Improving a minibinder against a calycin-like beta-barrel protein

The target is a calycin-like beta-barrel protein from Cytophagales.

Target sequence: MKKLFTYSLFLAVLLVNSGAGCGGNKTDDPEPGAQAFLRMKINGKVWTATSKITGVAGKVPGIADQGIISFSGDAGKDNLTVNIYGSTAPGTYIIMPQSAGGSIAALSLSDGSVNGSYLSTKAPGSSLTVKITQASDTRVSGTFSGTLNLEYALGTGTAGPTTVTITDGEFLTID

Starting binder: SKRIYKVLKKNLRSFKEALKLMKKELENSKDDEKEEKKETIEKLIEEIERLEKKVEEAEKEESQ

The two are predicted to dock like this:
């Protein structure tokens, strides 16, 4: 049996770092060698998105110049989605219960028998700090960390922890 | 843009699905769990209403 079947999530992240130079030629072009990624540690365990890594920043027409910065990704049935309203610019954003404009971070974790939803809106103590380094219609990048609390769980199994701590969050979306 | 409209619609669909499932869970919940689930349902309804307004505004702009 070849050890090359060791795919994957872990080593694929390393390959994303393989030396893209500068060279953007079009507004939507990724950097040479760049790939979209989304990863973090949840309570110290590595979590890496494997599909549907996407993001966007732009104005929401008709809602009084309200901007949005959004990114998301899936790992199987797990999902992280982050929506920041009220801006389209790089910067640091703190998403907390009752964030202005309805900004929200939501993490769905599933073990097959139960799905737990961890939200930035569940008081007390939940918050996600997001540093956005790029924000455009086709590319969003940055880092994030914080604490999300279990808002609800659905299914027949026992819900996981009531709180998750997110560290080492990092992402790049290319659309 | 179309991409922002798609993001808002996806979020709305996800919250509506969660609301549907939470209402079903409430029907089958033990009495000592019902109040917390009602509070969660109320929060989901509020979030859905906010998103519906954002989607409606984005829909007008996309149909111009």
């Amino acid at each position: 049996m070849k050890k090359l079947f060791t795919y994957s999530l872990f080593l694929a992240v390393l390959l994303v770092n393989s030396g893209a130079g500068c060279g953007g030629n079009k507004t939507d072009d990724p950097e040479p060698g760049a790939q979209a990624f989304l990863r973090m540690k949840i309570n110290g365990k590595v979590w890496t998105a494997t599909s549907k890594i996407t993001g966007v920043a732009g104005k929401v027409p008709g809602i009084a110049d309200q901007g949005i910065i959004s990114f998301s990704g899936d790992a199987g049935k797990d999902n992280l989605t982050v929506n920041i309203y009220g801006s389209t610019a790089p910067g640091t954003y703190i998403i907390m219960p009752q964030s202005a404009g309805g900004s929200i971070a939501a993490l769905s974790l599933s073990d097959g028998s139960v799905n737990g939803s961890y939200l930035s809106t569940k008081a007390p103590g939940s918050s996600l700090t997001v540093k956005i380094t790029q924000a455009s219609d086709t590319r969003v990048s940055g880092t994030f960390s914080g604490t999300l609390n279990l808002e609800y769980a659905l299914g027949t199994g026992t819900a996981g922890p009531t709180t998750v701590t997110i560290t080492d969050g990092e992402f790049l979306t290319i659309d | 843009s179309k991409r922002i409209y798609k993001v808002l619609k996806k979020n709305l669909r996800s919250f509506k699905e969660a609301l549907k499932l939470m209402k079903k869970e409430l029907e089958n919940s033990k009495d000592d769990e019902k109040e917390e689930k009602k509070e969660t349902i109320e929060k989901l309804i509020e979030e859905i209403e906010r998103l519906e307004k954002k989607v409606e505004e984005a829909e007008k702009e996309e149909s111009q």

Every structure here, and every gain, loss or tie in binding, comes from computation rather than measurement.

1. T40N+E61K is predicted to impair binding. In the starting binder, both positions lie in helix 2, where T40 rests against target E151 and Y152, and E61 against target P61. The variant cannot be placed reliably on the target, so its contacts are unknown and neither mutation can be singled out.

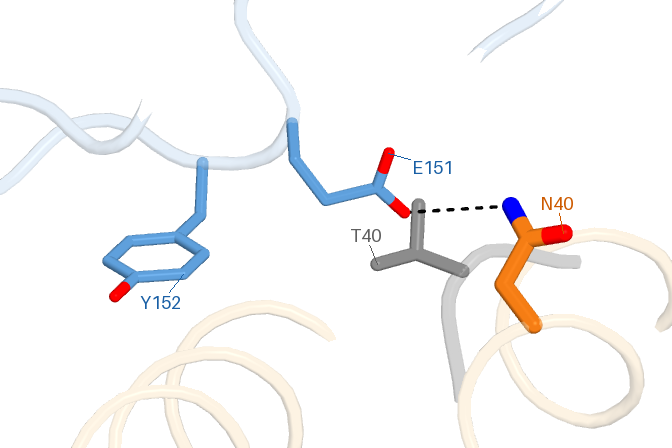
T40N near target E151 and Y152, with the old side chain gray, the new one orange and target residues blue. Throughout, dashed lines are the polar contacts of just the one model drawn; the text goes by what most predictions agree on, which may be fewer bonds.

2. With T40S+E61A, predicted binding is essentially unchanged. S40 only grazes target E151, A61 still meets target P61, and binder R3 loses its hydrogen bond to target T54. Tolerance of these smaller side chains suggests that neither original contributes much. The starting design stays.

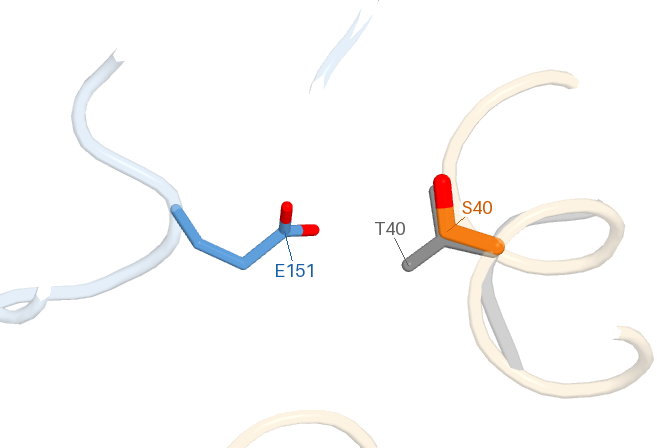
T40S near target E151, with the old binder overlaid on the new pose.

3. R3E+K54R is predicted to weaken binding. R3, in helix 1, forms a salt bridge with target D175, lies against V56, and hydrogen-bonds to target T54 and the backbone of G55 and D137. Binder K54 touches target Y85 and bonds to the G101 backbone. No dependable pose emerges. Putting glutamate beside aspartates is a plausible cause, though K54R may contribute.

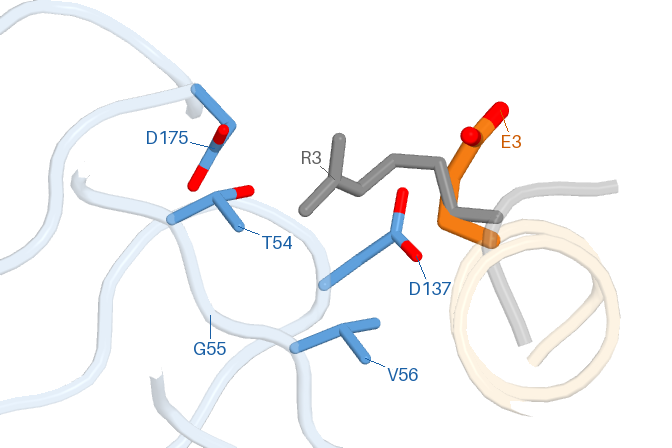
R3E overlaid on the earlier pose, with target T54, G55, V56, D137 and D175.

4. T40R+K43I is predicted to improve binding. Where T40 only packed, R40 forms a salt bridge with target E151 and a hydrogen bond to the T121 backbone, although it lies against the positive target K122. I43 makes no lasting contact, but removes a lysine that also sat near K122. The pose shifts, bringing binder A58 onto target P61. New polar bonds and relief of repulsion could both help, and the pair is carried forward.

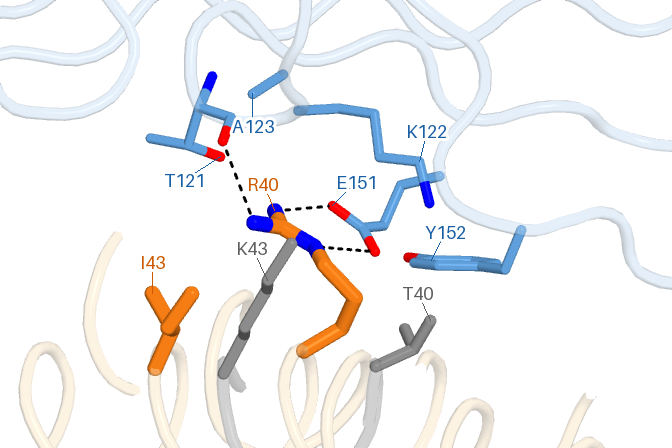
T40R+K43I with target T121, K122, E151 and Y152.

5. Predicted binding suffers with F15M+L21S. In helix 1, F15 covers target I104, while L21 sits against target Y152 and L154. The variant has no trustworthy pose. Giving up an aromatic ring and making a leucine small and polar probably thins the hydrophobic contact, but the two effects cannot be separated.

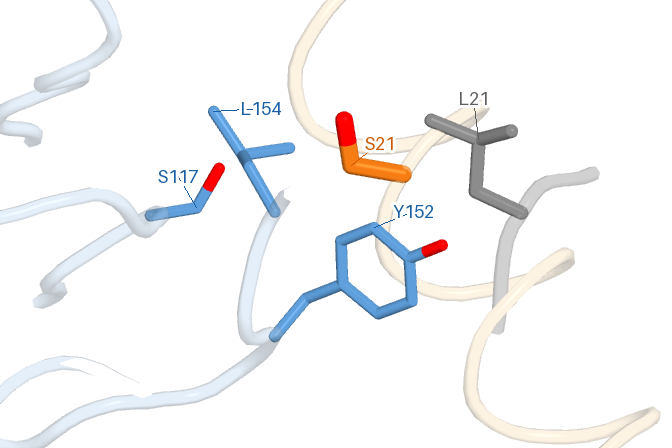
L21S with target S117, Y152 and L154.

6. For L21I+K54E, the prediction is improved binding. I21 keeps target Y152 but lets go of L154. E54 gives up the lysine's contacts with target I63 and G101, packs against V60 and Y85, and hydrogen-bonds to Y85, whose hydroxyl is a natural partner for a carboxylate. Binder E25 also gains a bond to the target A153 backbone. Neither mutation is tested alone, and together they become part of the best design so far.

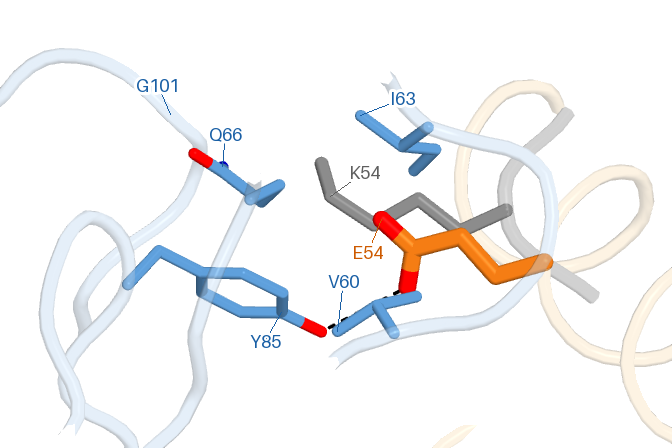
K54E with target V60, I63, Q66, Y85 and G101.

7. R40Y+E61I is predicted to impair binding severely. Y40 lies against target L119 and E151, but the arginine's salt bridge and backbone hydrogen bond are gone. I61 still touches target P61. The binder shifts, and its A18 and I21 leave target Y152. Since position 61 accepted alanine earlier, losing R40 is the likelier cause, though this is unproven.

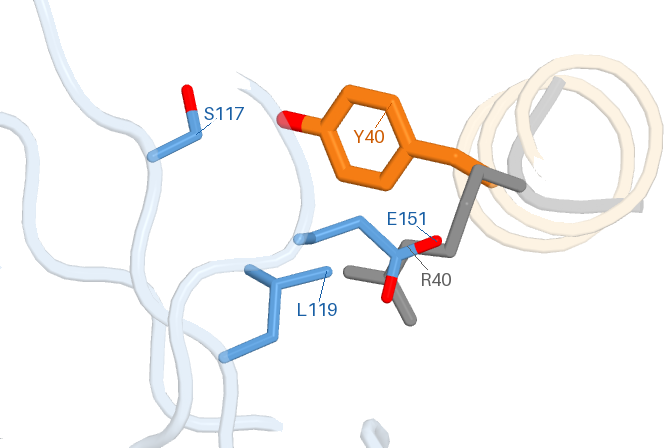
R40Y with target S117, L119 and E151, the old binder overlaid on the new pose.

8. E54Y alone is predicted to reduce binding. The tyrosine still packs against target V60 and Y85, but hydrogen-bonds to Q66 instead of Y85. Binder E25 loses its bond to target A153, and binder E57 leaves target P61. A new salt bridge from binder K10 to target D74 evidently does not compensate. Glutamate seems to fit beside Y85 better than the bulkier ring does.

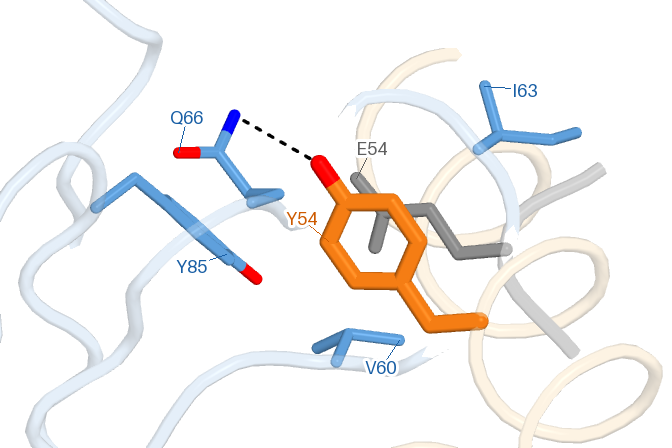
E54Y with target V60, I63, Q66 and Y85.

9. S14T brings a large drop in predicted binding. Neither side chain at this helix 1 position touches the target consistently, yet the pose moves, and binder R40 and E54 lose their packing against target E151 and Y85, respectively. Direct contacts at position 14 do not explain this, although a beta-branched residue could disturb the helix.

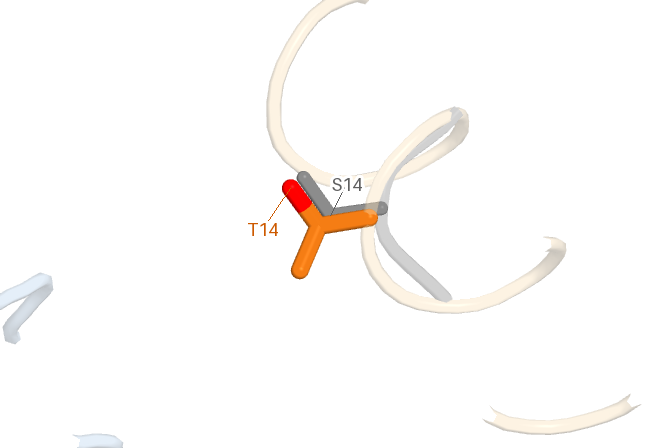
S14T, with no target residue close enough to draw.

10. E47T is predicted to impair binding greatly. E47, in helix 2, only brushes target G102, and T47 only brushes I104. Binder F15 and R50 gain packing, while binder E25 loses its hold on target Y152 and A153. These changes hardly account for so large an effect. Threonine's lower helix propensity is one possibility.

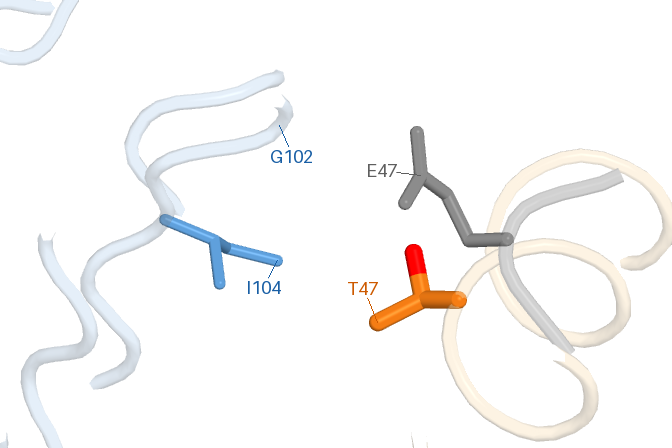
E47T with target G102 and I104.

11. Binding is predicted to be much weaker with N11L+R50S. N11, in helix 1, hydrogen-bonds to target N83, and R50, in helix 2, to the target G101 backbone. Leucine has no side-chain bonding group, and serine is probably too short to replace arginine. With no reliable pose, either loss could be responsible.

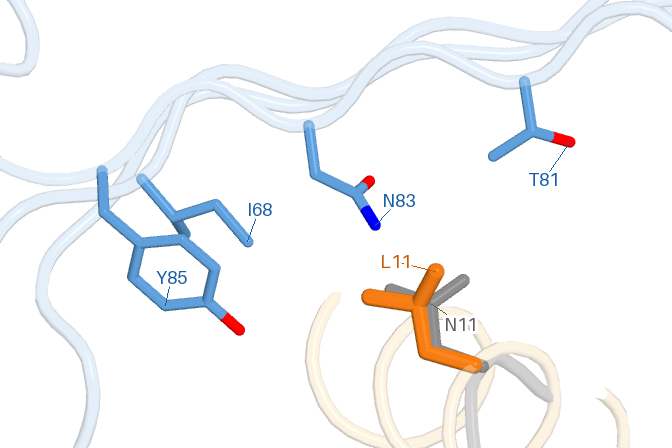
N11L overlaid on the earlier pose, with target I68, T81, N83 and Y85.

12. R3H+A58Q is predicted to impair binding badly. Beforehand, R3 packs against target V56 and D175 and bonds to the D137 backbone, while binder A58 sits against target P61. The variant finds no convincing placement. Histidine lacks arginine's reach and is mostly uncharged, which fits step 3, but both steps include a second mutation.

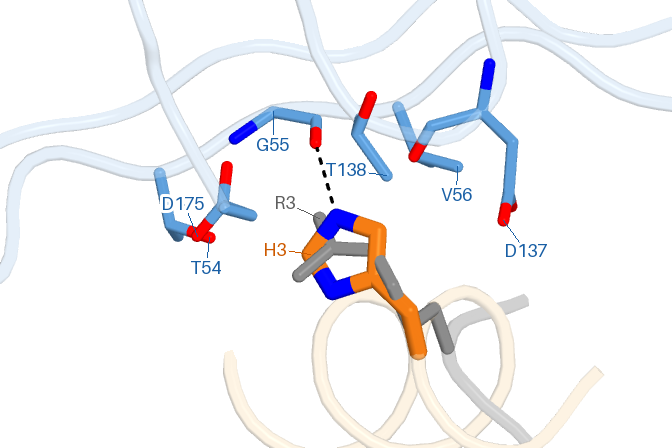
R3H with target T54, G55, V56, D137, T138 and D175.

13. A steep loss of binding is predicted for A18I+E57V. Binder A18 fits against target Y152, whereas I18 merely skims target A106, S108 and S117. V57 moves from the target's P61 and G62 to V60 and I63. The hydrogen bonds from binder E25 and E54 to target A153 and Y85 disappear, despite new contacts from binder K10 and N11. The branched side chains may keep the helices from seating as before.

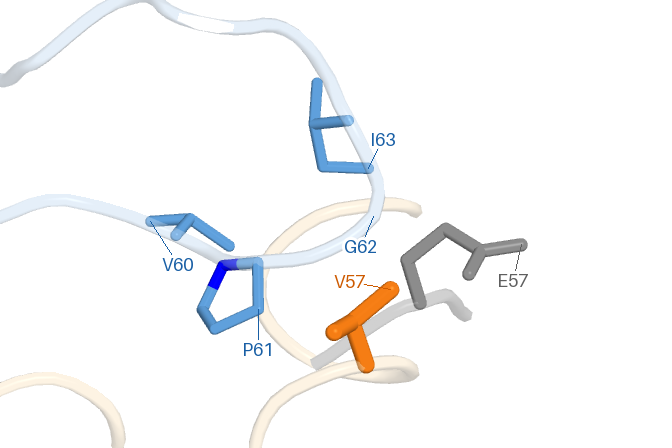
E57V with target V60, P61, G62 and I63.

14. R40H+R50K is predicted to impair binding strongly. No credible pose remains in which to check R40's links to target E151 and T121, or R50's to G101. Histidine is unlikely to reproduce the long, charged arginine, in line with step 7, but lysine at position 50 may also have a cost.

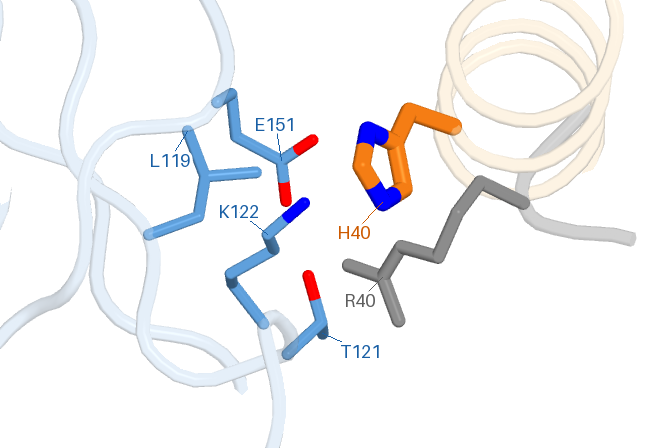
R40H with target L119, T121, K122 and E151.

15. I43W is predicted to improve binding greatly. Isoleucine had no steady partner, whereas tryptophan packs against target I104, L119 and T121. Binder F15 regains target I104, binder I4 regains target I68, and R40 adds a hydrogen bond to target T121. The broad indole probably covers a largely hydrophobic patch that isoleucine could not reach. This single mutation is carried forward.

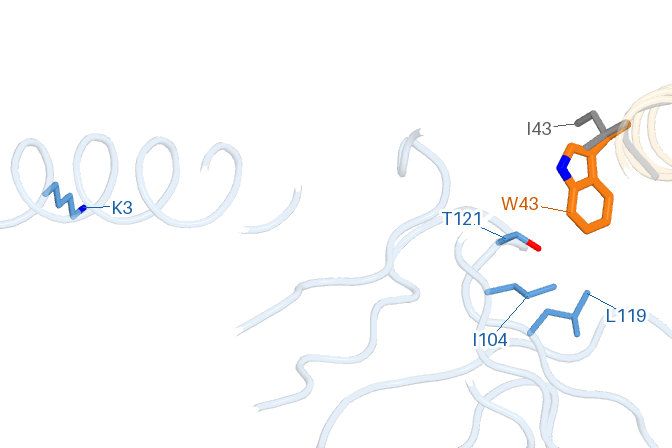
I43W with target I104, L119 and T121.

16. With W43I+A58F, predicted binding falls sharply. Restoring isoleucine removes the packing on target I104, L119 and T121. F58 touches target P61, as alanine did, while binder E57 loses target G62 and binder S1 gains a bond to target D137. Undoing step 15 probably explains much of the decline, leaving the effect of F58 uncertain.

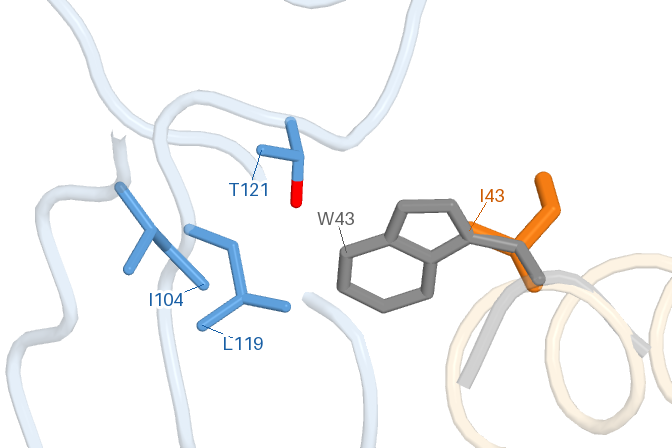
W43I with target I104, L119 and T121.

The best design overall comes from step 15 and carries L21I+T40R+K43W+K54E relative to the start. It is predicted to bind far better than the starting binder, with a confidently modelled interface.

Final binder: SKRIYKVLKKNLRSFKEALKIMKKELENSKDDEKEEKKERIEWLIEEIERLEKEVEEAEKEESQ

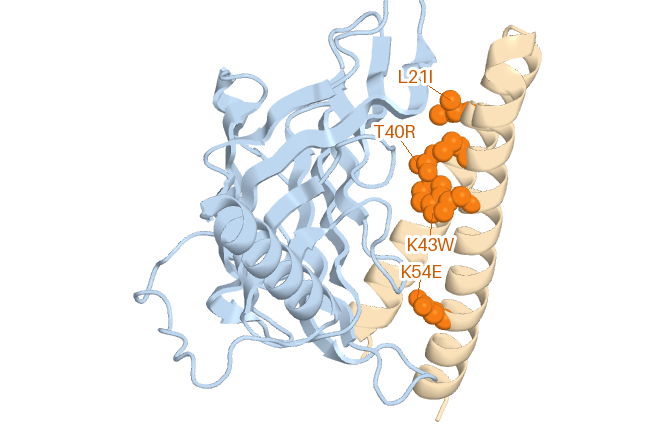
The final complex, with the target pale blue, the binder pale orange and side chains that differ from the start as orange spheres.

On helix 2, the predictions favor a large aromatic at binder position 43, covering target I104, L119 and T121, and glutamate over tyrosine at 54, bonding to target Y85. Single mutations support both choices. Paired mutations also point to arginine at 40, reaching target E151 and T121. Position 61 appears to tolerate a small side chain.

On helix 1, they favor keeping R3 beside target D137 and D175, hydrophobic I4 and F15 against the target's strands, and a small A18 with a hydrophobic residue at 21 against target Y152. The hydrogen-bonding binder residues N11, E25 and R50 also look worth keeping, although none of these was changed alone.

The predictions argue against replacing the arginines at 3 and 40, shrinking W43, or introducing beta-branched residues at 18 and 57 together. They also disfavor threonine at 14 or 47, so a position with little target contact is not necessarily free to change.